Side-chain edits to a minibinder against YafO

The target is the mRNA interferase YafO from Marinobacter.

Target sequence: MVAVFTSKIIDGAVPEGQLKELVEDFREYKSTGRRPDSFGRDVPYDSDVTLKIIRDEEVQHIHLKEAESDWPIRAMQFQMTSDCHLLYCQGAMNDDHYLLIAILKPNAHDLARDNNVMYQVGKVAERFRSIY

Starting minibinder: VSEKRRNLSLARQITLSTARAKLLEKAKAVSRELKKAQRRAEREGHTDELVAKIATLKAQRAPLKAAIFKLNDELGMSEEKAARDSAKKKTFD

In silico complex, binder last:
């Protein structure tokens, strides 16, 4: 059974009701493979500038649909991009455990280049993955 | 905070933490290979070769997880202390 955890970062940034809904959508997504309408591209960070800790702890991000997003009905998930990203990781030893770490917005691509932000994300992922 | 960890000598804490770190790195490496094999099986089909490889990787990971769990207990790092369940939400500290 898929277990979804939330970090203190995301707990502090997202109102409880919206966070609960996000957690439920994420759990269904990983449990069933059915994509929630708000979830787009879901990929790791793998660029030349990606911090080693982000790469080693396999932090991934889901592009979240923004009000301005124009995702055609027939678009492939990989094509569904946005500037609002949900960062998460899977457990290192428990394949059904996930941690929702942070939401990067409004300029998620720029925020992901901020090494202070991404190092904090990486350290949270590292601690989770050292236990789960 | 666990009283068990307070009772360990510093030398013992370092020894156990070093052993745990080595086991954790091995477990992460096995999990990376397991994830790669699982993704390939989803993409290309669950051939006998991939099914066997996945089973082997799981068998390699199981004792590493057990050893880490035992060390967590000795070091006072239980899973119950790392996360709190509150009213339908799991917060990771």
């Amino acid at each position: 059974m898929v277990a979804v955890f939330t970090s203190k970062i995301i707990d502090g940034a997202v109102p409880e009701g919206q966070l609960k809904e996000l957690v439920e959508d994420f759990r269904e997504y990983k449990s069933t493979g059915r994509r929630p309408d708000s979830f787009g591209r879901d990929v790791p960070y793998d660029s030349d500038v990606t911090l080693k800790i982000i790469r080693d702890e396999e932090v991934q991000h889901i592009h979240l649909k923004e009000a301005e997003s124009d995702w055609p009905i027939r678009a492939m998930q990989f094509q569904m991009t946005s500037d609002c990203h949900l960062l998460y990781c899977q457990g290192a030893m428990n394949d059904d455990h996930y941690l929702l770490i942070a939401i990067l917005k409004p300029n998620a691509h720029d925020l992901a280049r901020d090494n202070n932000v991404m190092y904090q994300v990486g350290k949270v992922a590292e601690r989770f993955r050292s236990i789960y | 905070v666990s009283e068990k960890r307070r009772n360990l000598s510093l030398a013992r804490q370092i020894t156990l933490s070093t052993a745990r770190a080595k086991l954790l790195e091995k477990a992460k490496a096995v999990s990376r290979e397991l994830k790669k094999a699982q993704r390939r099986a989803e993409r290309e089909g669950h051939t006998d070769e991939l099914v066997a490889k996945i089973a082997t990787l799981k068998a390699q990971r199981a004792p590493l997880k057990a050893a880490i769990f035992k060390l967590n207990d000795e070091l006072g790092m239980s899973e119950e202390k790392a996360a709190r369940d509150s009213a339908k939400k799991k917060t990771f500290d």

All the structures and binding effects described here come from computation, and none has been measured.

The first trial makes p.Asp93Gly at the binder's C-terminus, and the interaction is predicted to keep the strength of the reference, meaning the best design so far, on which each edit is made. The aspartate forms a salt bridge with target Lys8 and a hydrogen bond from its backbone to target Arg127, whereas glycine only grazes Lys8. These terminal contacts seem to count for little. A tie leaves the reference unchanged, so the edit is dropped.

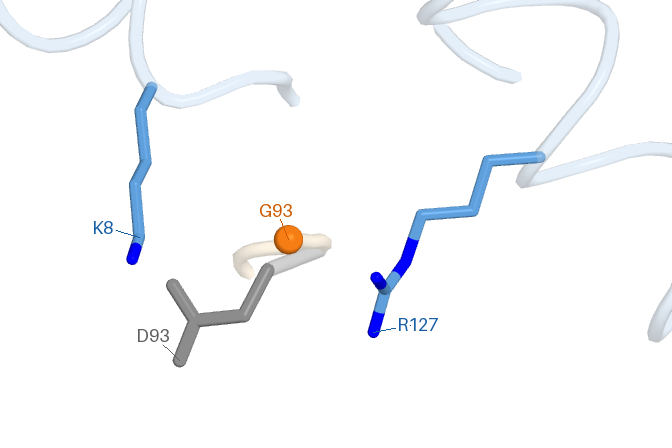
The p.Asp93Gly site, with the old side chain in gray, the new residue in orange, and target Lys8 and Arg127 in blue. The close-ups each come from a single predicted structure, whose polar contacts are dashed; the text counts only contacts that most of the models share.

The edit p.Ala83Ser, in the binder's third helix, is predicted to leave it about as potent at binding as the reference. Alanine rests against target Phe5, while the more polar serine finds no lasting partner, so this small hydrophobic contact appears dispensable.

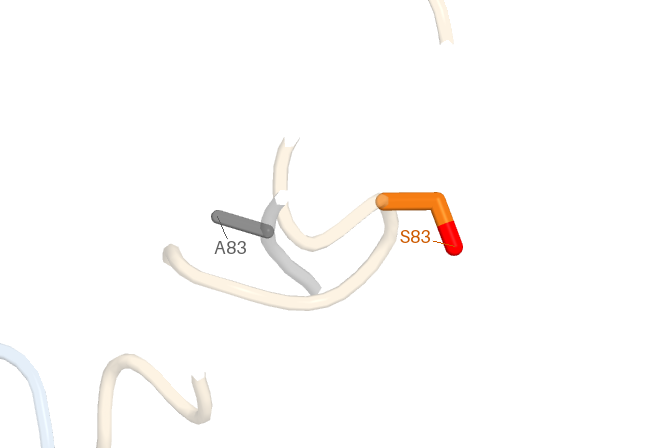
The p.Ala83Ser site, with the old binder laid onto the new pose and no target residue near enough to draw.

Swap in p.Lys28Leu, on the first helix, and the modelled binder ends up far weaker than the reference. Lysine pairs with target Glu57 and lies against target Ala92. Leucine, shorter and uncharged, only brushes target Ala92 and Arg129, and binder Lys65 also loses its hydrogen bond to the backbone of target Met93. The position probably needs both reach and a positive charge, and lysine stays.

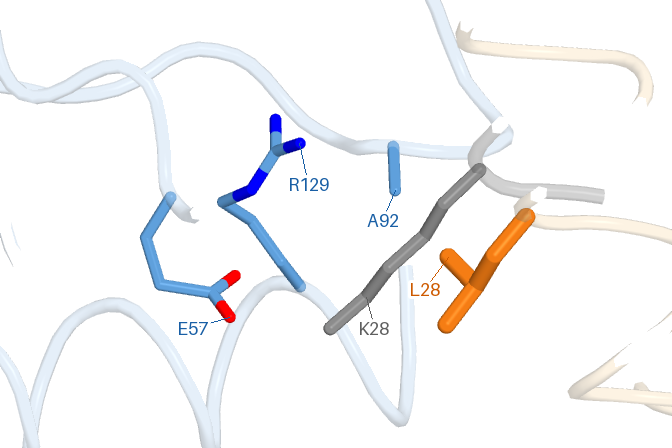
The edit p.Lys28Leu beside target Glu57, Ala92 and Arg129.

The interaction made by the p.Leu34Phe variant is computed to lose strength against the reference. Either side chain at this first-helix position only skims target Asp95, but with phenylalanine, binder Leu24 and Arg61 both lose their packing against target Met93. The bulkier ring may shift how the helices sit, though its own contacts do not explain the loss. Leucine is retained.

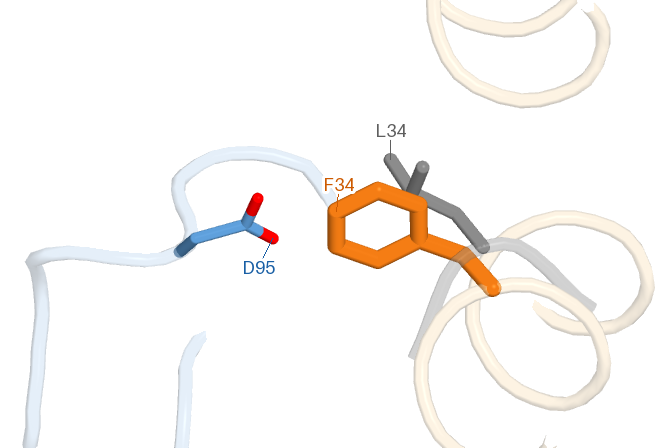
The edit p.Leu34Phe near target Asp95.

The edit p.Lys81Met is predicted to render the binder more potent at binding than the reference. Lysine at this third-helix position has no stable contact with the target, whereas methionine settles against Ile131 and Tyr132 at the target's C-terminus. A flexible, nonpolar side chain plausibly suits those aliphatic and aromatic surfaces. Along the same helix, binder Glu79 and Ala82 give up their packing on that pair, binder Arg84 comes against target Phe5, and binder Asp85 gains a hydrogen bond to target His97. This variant becomes the reference.

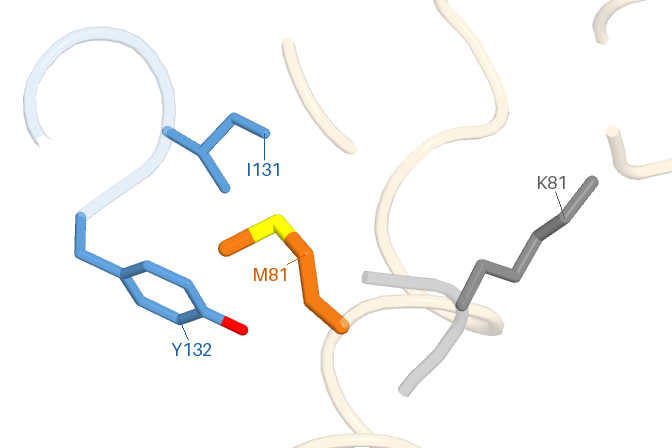
The edit p.Lys81Met with target Ile131 and Tyr132, the old binder laid onto the new pose.

Swap in p.Lys35Gln and the binder is expected to end up stronger than the reference. This first-helix lysine makes a salt bridge with target Glu58. Glutamine instead lies against Glu58 and hydrogen-bonds to target Gln90, while binder Arg39 takes over the salt bridge and meets target Pro44. The gain may arise because the neutral amide supplies a polar contact while a neighbour preserves the charge pairing. The new reference carries Gln35 and Met81.

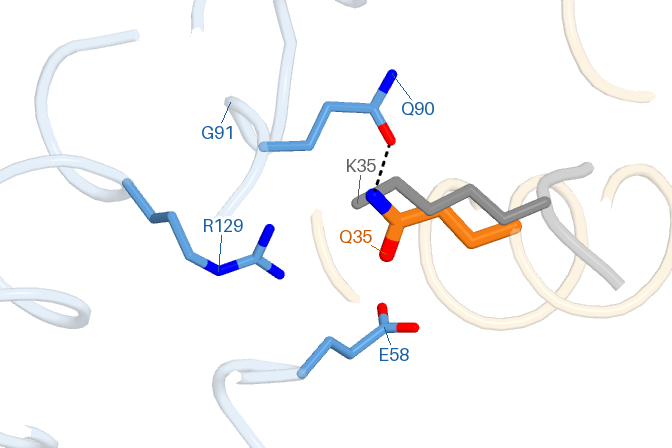
The edit p.Lys35Gln among target Glu58, Gln90, Gly91 and Arg129.

With p.Lys28Tyr, the modelled interaction loses strength against the reference. Tyrosine preserves the lysine's packing against target Ala92 and Arg129 and adds a hydrogen bond to the backbone of target Ser130. As with leucine, however, the salt bridge to target Glu57 disappears, along with the bond from binder Lys65 to the backbone of target Met93. Packing and a new hydrogen bond apparently cannot repay those losses, so Lys28 remains.

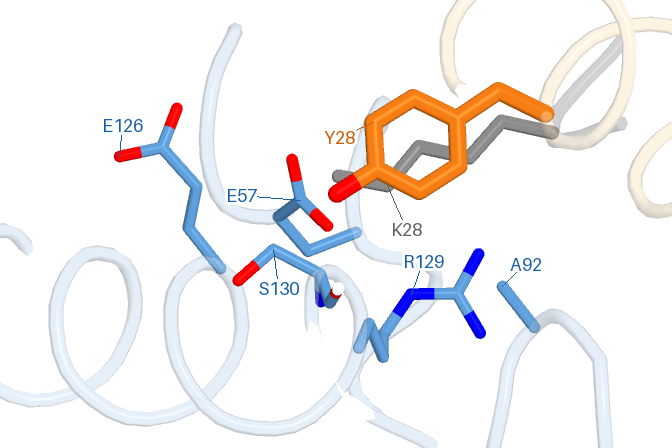
The edit p.Lys28Tyr with target Glu57, Ala92, Glu126, Arg129 and Ser130.

The edit p.Lys90Pro, in the binder's short strand, is predicted to make it less potent at binding than the reference. Lysine lies across Ala3, Val4 and Phe5 of a target strand, and its backbone hydrogen-bonds to that of target Thr6. Proline keeps this bond but packs against Phe5 alone. The likely cost is reduced coverage of the target strand, perhaps compounded by proline's restricted backbone. The edit is set aside.

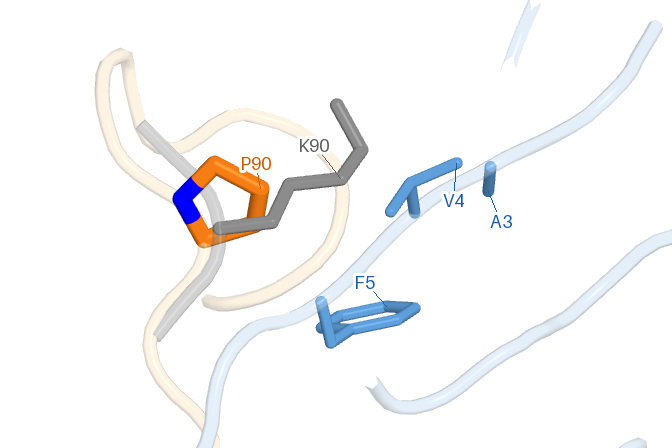
The edit p.Lys90Pro alongside target Ala3, Val4 and Phe5.

Swap in p.Arg32His, on the first helix, and the computed binding is much like that of the reference. Arginine leans on target Glu58, and histidine does the same while adding a hydrogen bond to it. The extra bond brings no clear benefit, possibly because it only replaces bonds to water, and arginine stays.

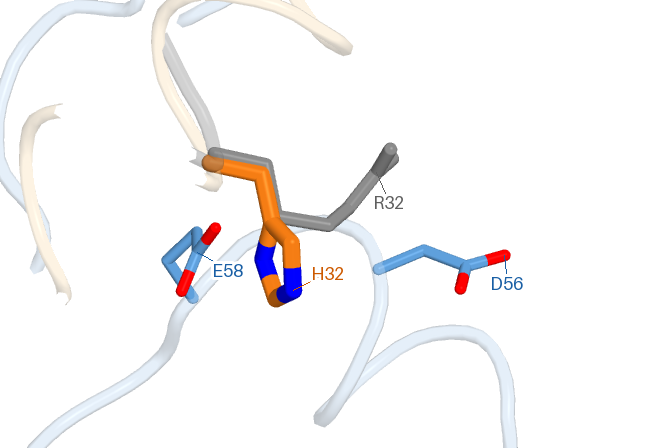
The edit p.Arg32His next to target Asp56 and Glu58.

The interaction made by the p.Arg32Lys variant is expected to match the strength of the reference. Lysine keeps both the positive charge and the packing against target Glu58. Taken with histidine, this suggests that several polar side chains can serve beside this acidic patch. The reference is unchanged.

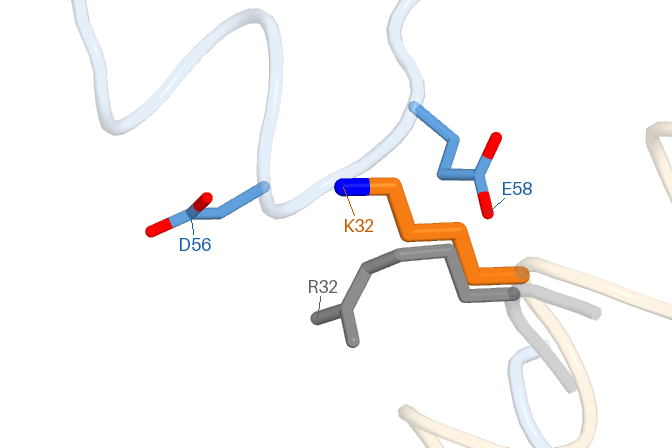
The edit p.Arg32Lys next to target Asp56 and Glu58.

The strand edit p.Thr91Ile leaves the binder's predicted potency level with the reference. Threonine makes only glancing contact with target Phe5, Thr6 and Asp11. Isoleucine, also beta-branched and comfortable in a strand, sits against target Lys8, and binder Lys89 gains a salt bridge to target Asp11. Contacts with this target helix again seem to matter little, and the edit is not kept.

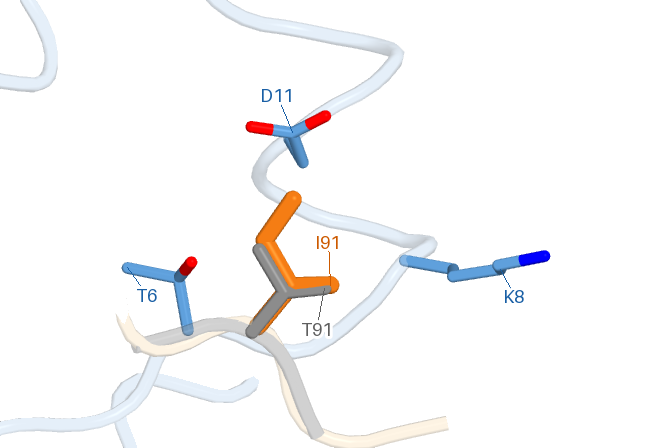
The edit p.Thr91Ile with target Thr6, Lys8 and Asp11.

Swap in p.Ala27Gly and the modelled binder holds on about as well as the reference. This first-helix alanine lightly touches target Ala92 and Met93, and glycine grazes only Met93. Among the shifts elsewhere, binder Leu24 loses its packing on target Met93, while binder Arg20 and Arg32 gain hydrogen bonds to the backbones of target Ile131 and Asp56, respectively. Gains and losses may simply cancel, and alanine is retained.

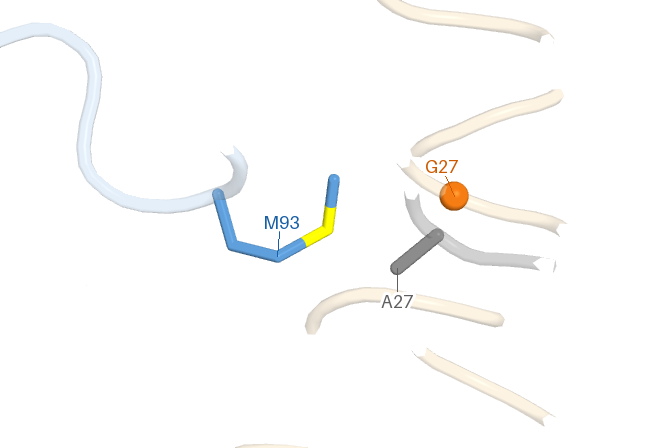
The edit p.Ala27Gly near target Met93.

With p.Arg61Met, in the second helix, the interaction is computed to keep the strength of the reference. Arginine engages a target loop, bonding to the backbone of Ala92, lying against Met93 and pairing with Asp95. Methionine keeps only the Met93 contact, but binder Lys58 picks up a salt bridge to target Asp95, which may compensate. The reference keeps Arg61.

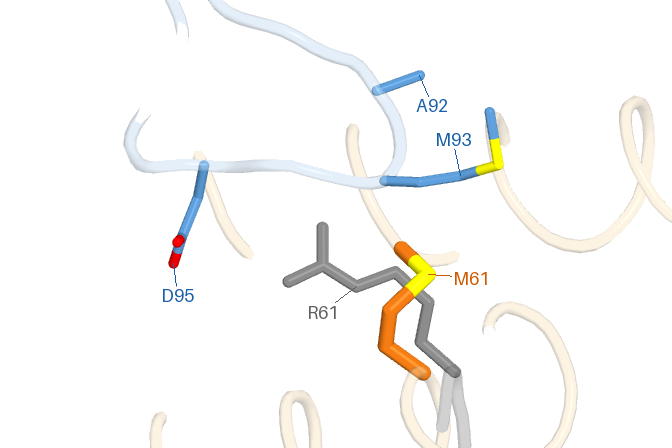
The edit p.Arg61Met beside target Ala92, Met93 and Asp95.

The edit p.Lys90Val is expected to render the binder less potent at binding than the reference. Valine only brushes target Val4, Phe5 and Thr6, giving up the lysine's packing and its backbone bond to Thr6. Binder Phe92 also comes away from target Phe5, and binder Met81 from target Tyr132. Valine generally favors strands, so the likelier problem, as with proline, is a side chain too short to span this surface. Lysine stays.

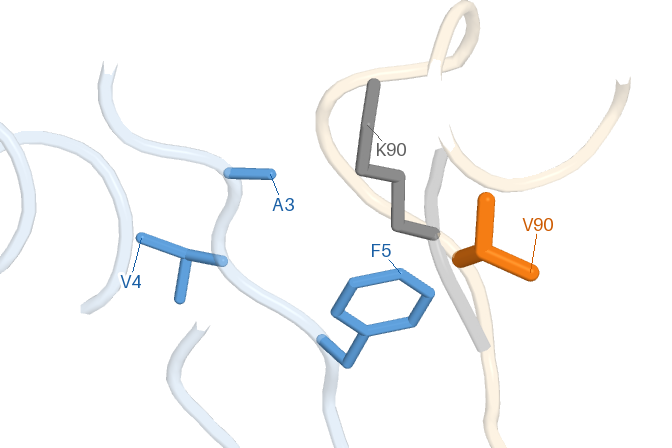
The edit p.Lys90Val alongside target Ala3, Val4 and Phe5.

Swap in p.Lys90Arg and predicted binding ends up much like that of the reference. Arginine reproduces the packing across target Ala3, Val4 and Phe5 and the backbone bond to target Thr6, supporting the idea that length matters here. Its charge comes close to the like charge of target Arg27 without an evident net penalty. The edit is not carried forward.

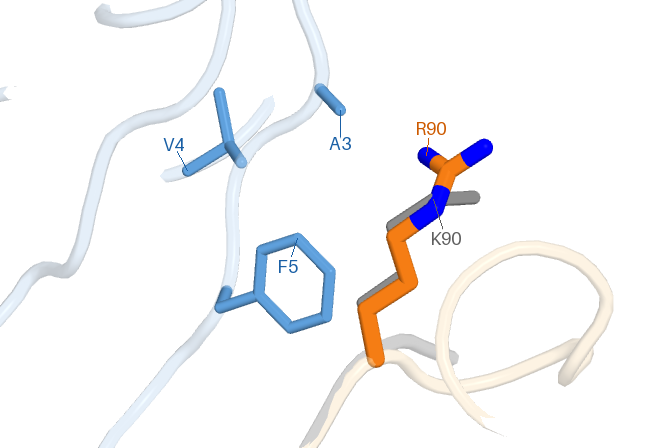
The edit p.Lys90Arg alongside target Ala3, Val4 and Phe5.

The modelled interaction of the p.Leu34Pro variant is about as strong as that of the reference. Proline loses the leucine's faint contact with target Asp95, and binder Gln35 switches its hydrogen bond from target Gln90 to Asp95. Proline usually disrupts a helix, and the contacts do not explain why it is tolerated where phenylalanine is not. The reference keeps leucine.

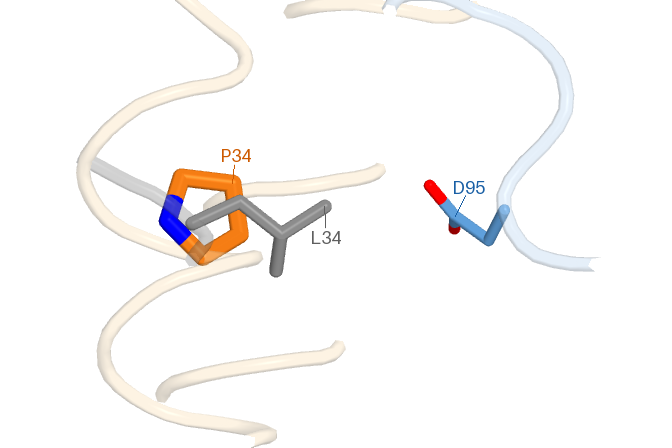
The edit p.Leu34Pro near target Asp95.

The reversion p.Met81Lys is predicted to render the binder far less potent at binding than the reference. The packing against target Ile131 and Tyr132 vanishes, lysine again finds no steady partner, and binder Asp85 loses its bond to target His97. New contacts from binder Lys89 to target Thr6, Asp11 and Leu19 do not make up the difference. This strengthens the case for a hydrophobic side chain here, and Met81 stays.

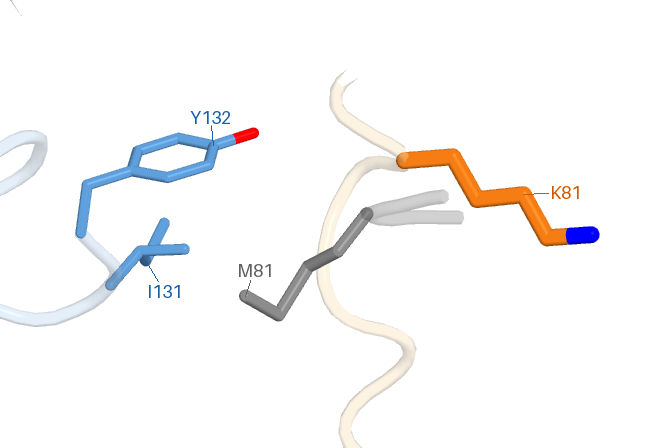
The edit p.Met81Lys with target Ile131 and Tyr132.

Swap in p.Leu24Lys, on the first helix, and the binder is computed to end up far weaker than the reference. Lysine still lies against target Met93 and Ser130, as leucine does, and even bonds to the Ser130 backbone, so its own contacts do not explain the drop. Placing a charge against the methionine may be costly. Packing also shifts along the helix, with binder Lys28, Ser31 and Gln35 losing theirs against target Arg129, Ala92 and Glu58, respectively. Leucine is retained.

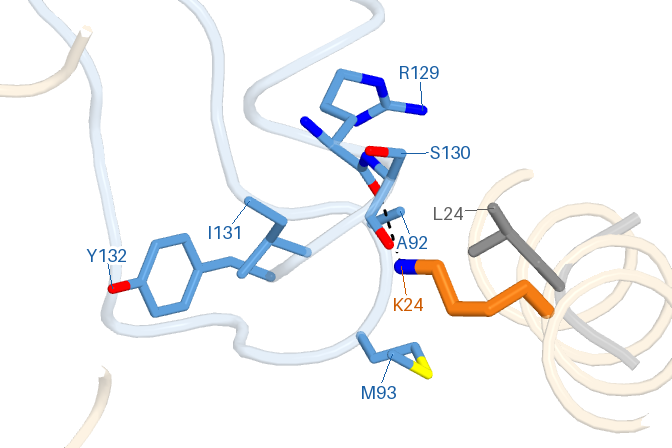
The edit p.Leu24Lys with target Ala92, Met93 and Arg129 through Tyr132.

The interaction made by the p.Gln35His variant is predicted to gain strength over the reference. Glutamine rests on target Glu58 and bonds to target Gln90. Histidine packs against both and hydrogen-bonds to target Glu58 and Asp95, while binder Arg32 gains packing and a hydrogen bond to the backbone at target Asp56. The imidazole, with a nitrogen on either side of its ring, seems well suited to bridging the carboxylates. This variant becomes the reference.

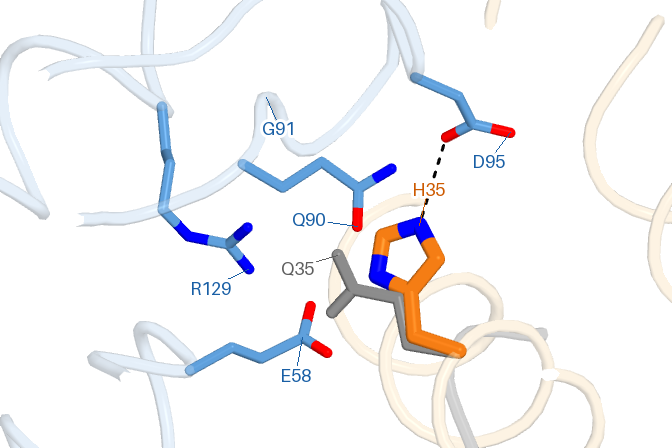
The edit p.Gln35His among target Glu58, Gln90, Gly91, Asp95 and Arg129.

The best design overall is therefore p.Lys35His/p.Lys81Met relative to the start, with position 35 reached by way of glutamine. It is predicted to bind far better than the starting design, and its interface is modelled with confidence.

Final minibinder: VSEKRRNLSLARQITLSTARAKLLEKAKAVSRELHKAQRRAEREGHTDELVAKIATLKAQRAPLKAAIFKLNDELGMSEEMAARDSAKKKTFD

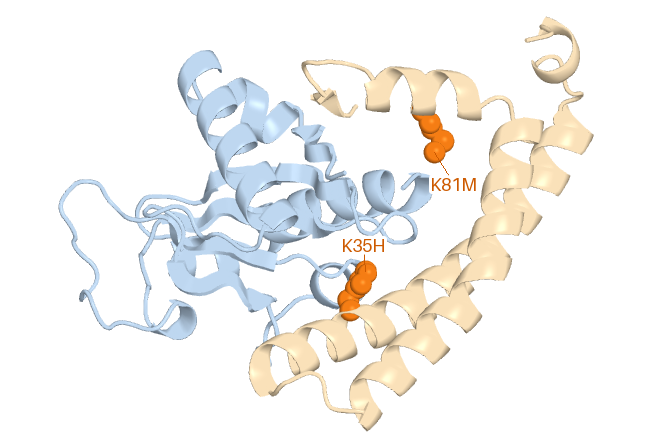
The final complex, with the target in pale blue, the binder in pale orange and the side chains changed by p.Lys35His/p.Lys81Met as orange spheres.

Against YafO, the predictions favor a first helix whose chemistry changes along its length. Binder position 24 does well with nonpolar leucine against target Met93 and Ser130, position 28 with a long, positive side chain reaching target Glu57, and position 35 with histidine between target Glu58, Gln90 and Asp95. On the second helix, binder Lys65, Ile68 and Phe69 also gather around target Met93, though no edit tests them.

Further along the binder, the predictions favor hydrophobic methionine at position 81 against target Ile131 and Tyr132, and a long lysine or arginine at position 90 across target Ala3 to Phe5. The backbones of binder Lys90 and Phe92 pair with target Thr6, and the untested Phe92 ring nestles among target Phe5, Arg127, Phe128, Ile131 and Tyr132.

They disfavor lysine at binder positions 24 and 81, uncharged replacements at 28, phenylalanine at 34, and short side chains such as valine or proline at 90. Binder positions 27, 32, 61, 83, 91 and 93 accept the substitutions tried with little predicted change in binding, even where a hydrogen bond or salt bridge comes or goes.